Interviewer: The target is a PAAR domain-containing protein from Paraburkholderia, possibly just one domain of it: MAERAHIYEGDHTTAGGTVADGIDGTGYNGRRMGYIGAHVTCPACGTTGRIGKNGERFEQDWYGKVPALEGDFCLCACNPKPALIASLHAWAVGDGREDG

The starting design is an 80-residue minibinder: NFKMNPQLVSFTLRALRRAFPGYSLRELYEILQEMAQEHPEEFAELQRRMQAGDISEEELARAGRRHVEIFREVARRRAA

Modelled complex:
């Protein structure tokens, strides 16, 4: 699987969490793109987490922010860490491997 | 001084990867930067429409085909 979907505000985690922040100047239909370090609420453990990288990706830097991808972690108090679930699959990017 | 946001970059790279599988993502990204510099108003309008959700599937398909055409122009010049 060489493509991973982008994450947007309002996307959920496997533990029912919700991405609560996004990159200004981005988005589709009013939902900004999630980024590494963005806040994610998590009802399962009651803490607010942040998005952490799961694997390398072709990084796009938008004023210091790196877009999050499906399968990235919600770094909340849950163990294991929940994974982000994409709602929009039209905006996929490769996993960062370039010799293909 | 137009700069493509990550959504527009990802859309265009997906179209280019499919059309030009012999190029690496880095190569495609470099050429994409030149494409946007040569057609800044066209790319900016597409970006605005995507953000607003004001673009149909048909229009996105046409944009992808247009980007493939622009890519061929730029790649040809780089090789010259």
């Amino acid at each position: 699987m060489a493509e991973r979907a982008h994450i947007y505000e309002g996307d959920h985690t496997t533990a029912g969490g919700t991405v609560a922040d996004g990159i200004d100047g981005t988005g589709y239909n009013g939902r900004r793109m999630g980024y590494i370090g963005a806040h994610v609420t998590c009802p399962a453990c009651g803490t607010t987490g942040r998005i952490g990288k799961n694997g390398e990706r072709f990084e796009q830097d938008w004023y210091g922010k790196v877009p999050a991808l499906e399968g990235d972690f919600c770094l909340c108090a849950c163990n294991p860490k929940p994974a982000l679930i994409a709602s929009l699959h039209a905006w996929a990017v490769g996993d960062g491997r370039e010799d293909g | 001084n137009f700069k493509m946001n990550p959504q527009l970059v990802s859309f265009t790279l997906r179209a280019l990867r499919r059309a030009f599988p012999g190029y690496s993502l880095r190569e495609l990204y470099e050429i994409l930067q030149e494409m946007a510099q040569e057609h800044p108003e066209e790319f900016a309008e597409l970006q605005r429409r995507m953000q607003a959700g004001d673009i149909s599937e048909e229009e996105l398909a046409r944009a992808g085909r247009r980007h493939v055409e622009i890519f061929r122009e730029v790649a040809r010049r780089r090789a010259a």

Where do the two meet?

Designer: Mostly on target loops, including H6 and Y8, the stretch from G25 to M33, F58 to W62, and W91, with strand residues such as E3 alongside. The binder's first helix lies across this surface, flanked by contacts from its other helices. All structures and binding effects here are computed predictions, with no experimental measurement behind them.

Interviewer: Take V9L+F11W. In that first helix, V9 rests against target Q60 and F11 against target W91. What happens when both grow?

Designer: The design ranks far lower and has no reliable placement on the target. Both side chains stay hydrophobic, so the extra bulk may be the trouble, though I cannot say at which position.

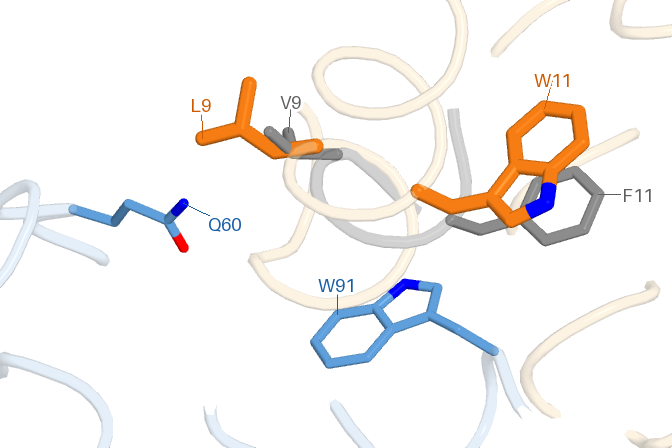
V9L+F11W near target Q60 and W91, with old side chains gray, new ones orange and target residues blue. The close-ups each come from a single predicted structure, whose polar contacts are dashed; a bond that most other predictions lack is treated as absent in the text.

Interviewer: What about K3E+R17N? Binder K3 lies against target W62, and R17 forms a salt bridge with target E3.

Designer: It ranks lower, with an uncertain pose. Asparagine cannot supply the charge for that bridge, and glutamate is generally a poorer partner than lysine for an aromatic face. Either could contribute.

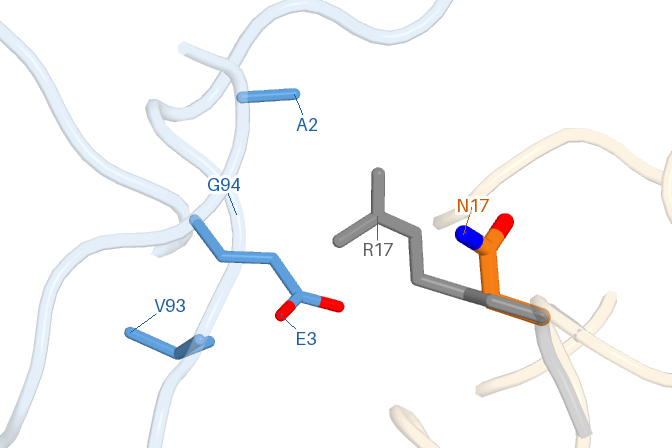
R17N, overlaid on the parent's pose, near target E3, V93 and G94.

Interviewer: Q7N+V9M+R17L changes the valine on target Q60 and the arginine paired with target E3. And Q7?

Designer: Binder Q7 hydrogen-bonds to target Y8 and the backbone of G27 and Y28, while nestling against M33 and W91. This design also ranks lower, and its position is unresolved. Asparagine may be too short to reach those partners, and leucine cannot form a salt bridge.

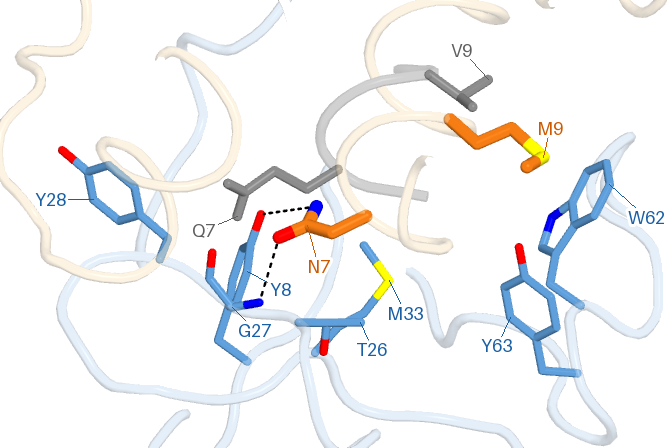
Q7N and V9M near target Y8, G27, Y28 and M33.

Interviewer: In K3L+L25N+Q51A, the old K3 touches target W62 and L25 touches target F58. Q51, in the third helix, hydrogen-bonds to the target's backbone at G25, N29 and G30 and leans on T26. How does it fare?

Designer: Lower than the parent sequence, without a dependable pose. A polar group beside target F58 or the shortened side chain at binder position 51 could plausibly weaken packing, but the three effects cannot be separated.

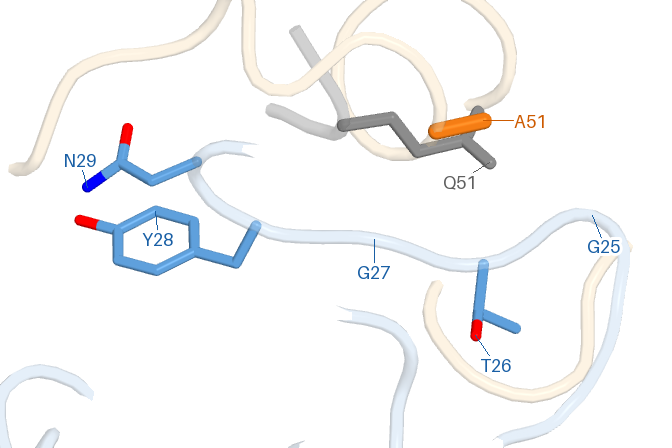
Q51A beside the target loop from G25 to N29.

Interviewer: R26Q+Y29N alters the second helix, where R26 makes a salt bridge with target E98 and Y29 sits on target F58. What is the result?

Designer: This one ranks higher and becomes the parent sequence. Binder Q26 has no lasting contact, while N29 still meets target F58. Binder S10 gains packing against target H6, and Q7 loses some contact with target G27 and Y28. These changes do not explain the gain, but they suggest the bridge to E98 is dispensable.

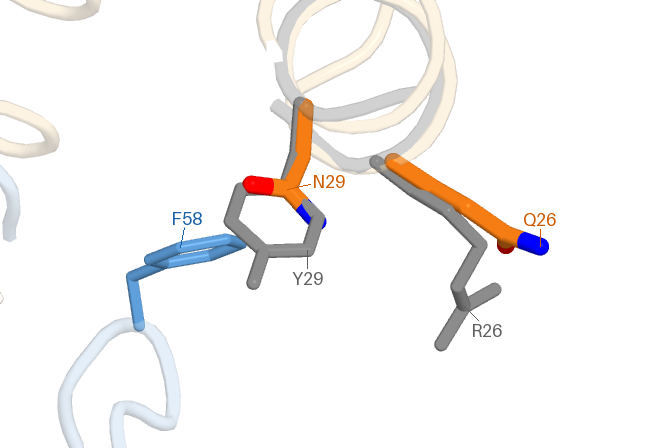
R26Q+Y29N beside target F58.

Interviewer: And P6L+S10D? Binder P6 fits among target M33, Q60, W62 and P67, and S10 hydrogen-bonds to target H6 and Q60.

Designer: The ranking is far lower, and no clear binding arrangement emerges. Proline is compact and suits the start of a helix, so leucine may disturb both shape and fit. Aspartate also brings a charge into a close polar contact.

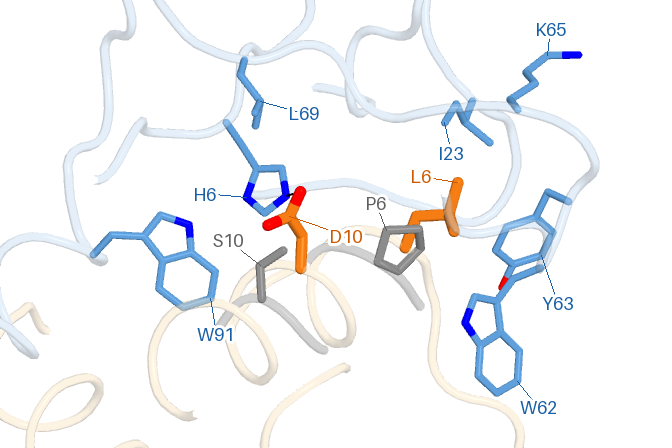
P6L+S10D near target H6, W62 and W91.

Interviewer: Consider Q7E+R18G. In the present parent, Q7 bonds to target Y8 and touches W91. R18 pairs with target D95, though it also sits near the like charge of R97.

Designer: That design ranks far lower, with no trustworthy pose. Glutamate keeps glutamine's shape but cannot donate a hydrogen bond, and its charge may be poorly accommodated. Glycine removes the salt bridge and tends to loosen a helix.

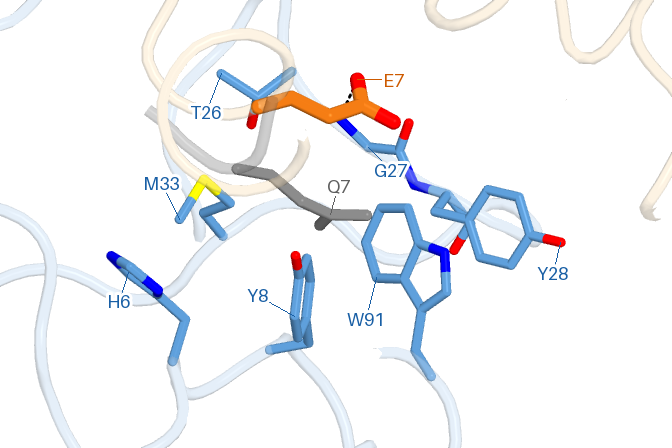
Q7E near target Y8, Y28 and W91.

Interviewer: Q26R+N29Y+L32A restores two starting residues and trims a leucine. Of the three outgoing residues, only binder N29 has a steady contact, with target F58. Where does it rank?

Designer: Higher, so all three replacements carry forward. R26 grazes target F58, Y29 packs against it, and A32 stays off the target. Binder Q7 regains target G27, and S10 bonds to the backbone of target A92 while giving up its Q60 bond and H6 packing. L13 leaves target F58.

Only L32A now separates this design from the start, so it accounts for the net gain. The effect is presumably indirect, perhaps through how the binder's helices settle together.

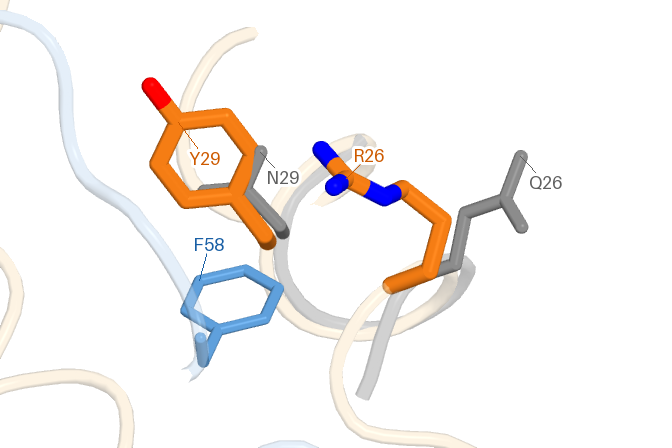
Q26R and N29Y beside target F58.

Interviewer: What does Q7H+Q51E do? Q7 bonds to target Y8 and contacts G27, Y28 and W91. Q51 lies on target G25 and T26, with backbone bonds to N29 and G30.

Designer: It ranks far lower and cannot be placed with confidence. Histidine's rigid ring may not reproduce the reach of glutamine's amide, and glutamate adds a charge beside a loop rich in backbone carbonyls.

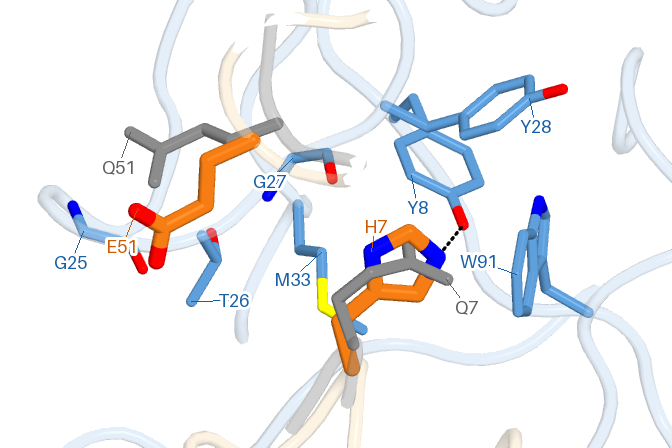
Q7H+Q51E near target Y8, G25, T26 and W91.

Interviewer: N5R+P6R+Q7N replaces three neighbors. What do they hold beforehand?

Designer: Binder N5 bonds to the backbone of target G25 and touches T26 and W62. P6 occupies the patch between target M33 and W62, and Q7 bonds to target Y8. With all three replaced, the design ranks far lower and its docking is uncertain. Two long, charged side chains probably fit badly where compact ones sat, and asparagine again shortens position 7.

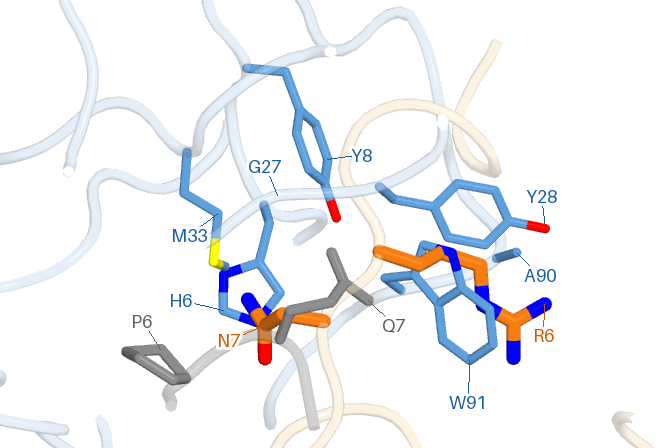
P6R and Q7N, overlaid on the parent's pose, near target Y8, M33 and W91.

Interviewer: In T12V+Q51E, binder T12 has no regular target contact, while Q51 has its packing and backbone bonds along the target's G25 to G30 loop. How does that pair do?

Designer: Far lower in rank, although it has a defined pose. V12 stays clear of the target. E51 keeps the backbone bonds but loses the packing on target G25 and T26. Binder Q7 and P6 adjust their contacts, and S10 loses its bond to target A92. The lost packing is a reasonable suspect, though valine could also be affecting the helix.

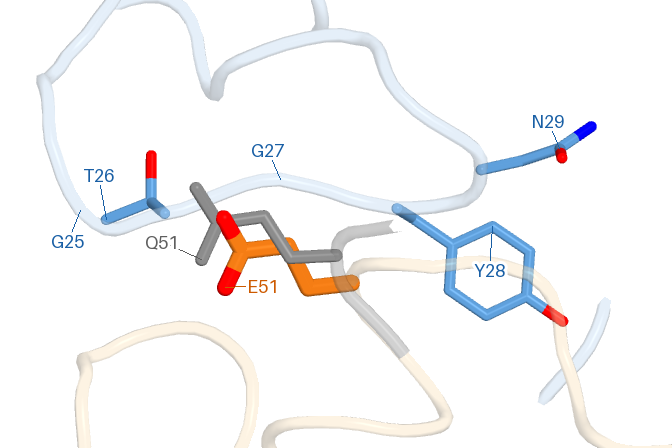
Q51E beside target G25, T26 and N29.

Interviewer: Then P6Y+R14H+M50E. P6 sits in its patch by target W62, R14 bonds to the backbone of target A90 and touches W91, and M50 contacts target Y28, N29 and W91.

Designer: The design ranks far lower, and the prediction settles on no pose. Tyrosine may crowd proline's space, histidine lacks arginine's reach, and glutamate puts a charge against aromatic rings. Any of these could be responsible.

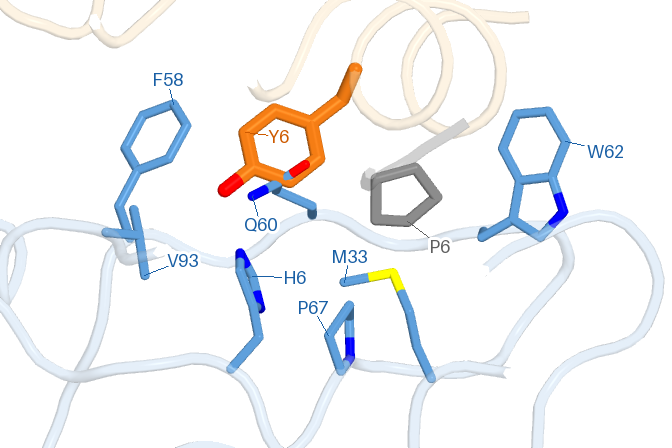
P6Y, overlaid on the parent's pose, near target M33, Q60, W62 and P67.

Interviewer: How about K3N+Q7M, changing the lysine on target W62 and the glutamine bonded to target Y8?

Designer: It too ranks far lower, with its placement in doubt. Methionine is about as long as glutamine but lacks the amide, which suggests that filling the space is not enough. Asparagine also offers less surface to target W62.

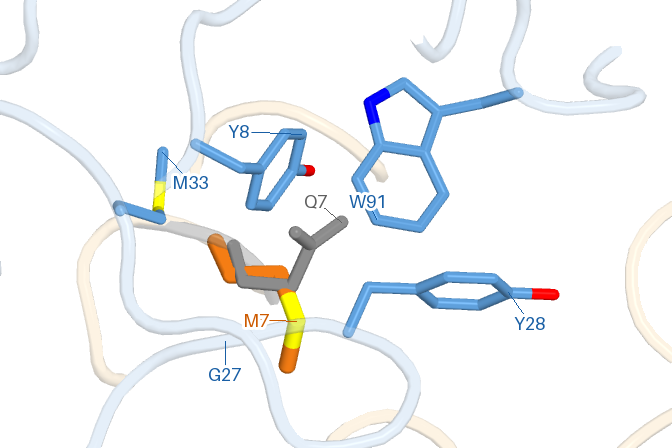
Q7M near target Y8, Y28, M33 and W91.

Interviewer: L13H+R17K keeps the positive charge facing target E3, and L13 no longer has a steady target contact. What comes of it?

Designer: A far lower ranking, and no convincing pose. Lysine may not match the reach and hydrogen-bond geometry of arginine. Alternatively, histidine could upset packing within the binder, so arginine's importance remains an inference.

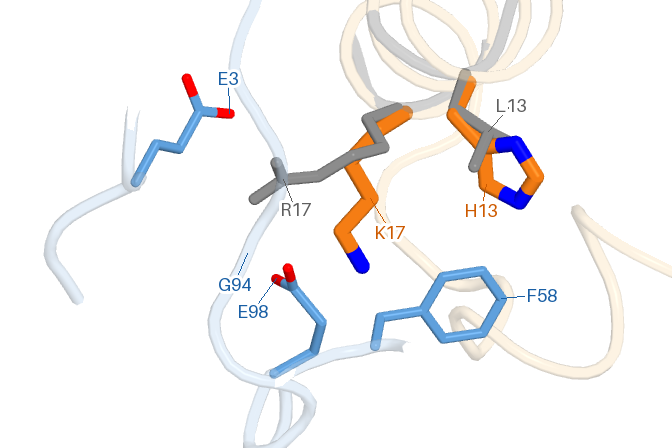
L13H+R17K, overlaid on the parent's pose, near target E3 and F58.

Interviewer: In F11M+L25W, the old F11 rests on target W91 and the old L25 on target F58. Does the ranking move?

Designer: The design ranks higher and takes over as the parent sequence. M11 still contacts target W91. W25 keeps target F58, extends across E3, V93, G94 and E98, and hydrogen-bonds to E98. Its broad ring, with an NH donor, seems suited to this partly polar surface. That is the likelier source of the gain, but methionine's contribution is not separated from it.

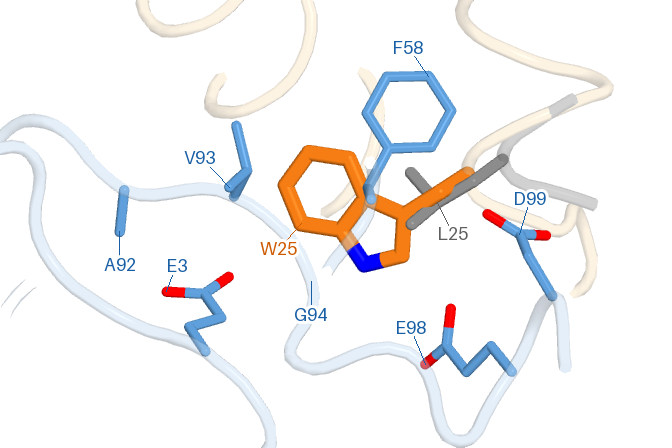
L25W among target E3, F58, V93, G94 and E98.

Interviewer: What of N5Q+Q51I? Binder N5 bonds to target G25 and touches T26 and W62. Q51 packs against target G25 and T26, with a backbone bond to G30.

Designer: This ranks lower. Q5 preserves asparagine's contacts, and I51 makes backbone bonds to target N29 and G30 but loses the packing on G25 and T26. Binder Q7 also lets go of target Y8, despite new hydrogen bonds from P6, Q7 and S10. As with glutamate at position 51, backbone bonds alone seem insufficient.

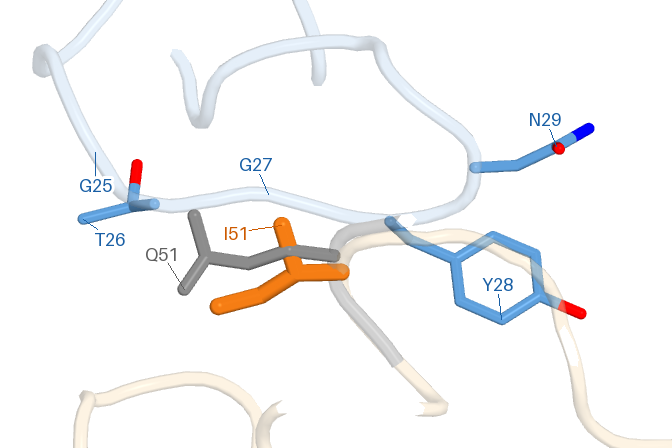
Q51I beside target G25, T26 and N29.

Interviewer: And Q7Y+A52N+L60T? Q7 is bonded to target Y8, A52 brushes target N29 and G30, and L60 touches target W91.

Designer: It ranks far lower, with no secure position on the target. Tyrosine may be too bulky for glutamine's niche, threonine offers W91 less hydrophobic surface, and asparagine could crowd the loop.

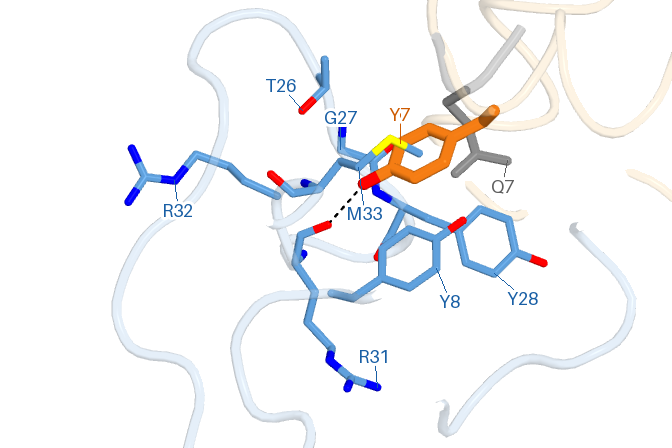
Q7Y near target Y8, G27, Y28 and M33.

Interviewer: Which design is best overall?

Designer: The one carrying F11M+L25W+L32A. It ranks far higher than the start, and its interface is predicted with confidence. Its sequence is: NFKMNPQLVSMTLRALRRAFPGYSWRELYEIAQEMAQEHPEEFAELQRRMQAGDISEEELARAGRRHVEIFREVARRRAA

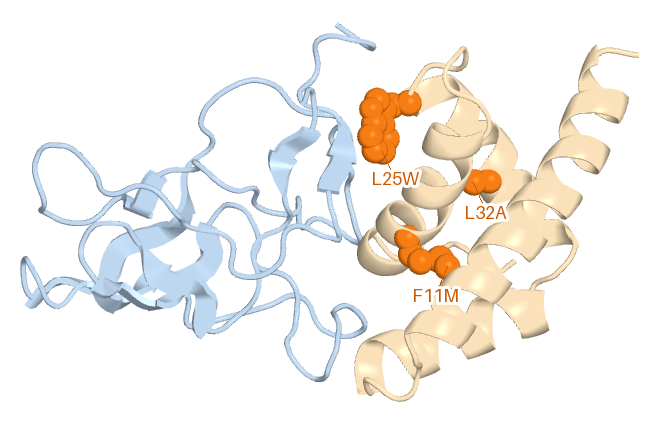
The final complex, with the target pale blue, the binder pale orange and side chains that differ from the start as orange spheres.

Interviewer: So what does this target want from a binder?

Designer: The predictions favor a compact P6 against target M33 and W62, with K3 and N5 also on W62, and a neutral amide at Q7 reaching target Y8. They favor nonpolar M11, M50 and L60, together with R14, around target W91, and R17 opposite target E3. Glutamine at binder position 51 suits the target's G25 to G30 loop. Around target F58 there is room for a large aromatic, W25, with Y29 nearby, while a small A32 helps away from the interface.

They disfavor bulk at binder position 6, substitutes for Q7, R17 or Q51, and new negative charges against the target's aromatic residues and loop backbone. Those replacements always come with others, so each warning is an inference from combinations.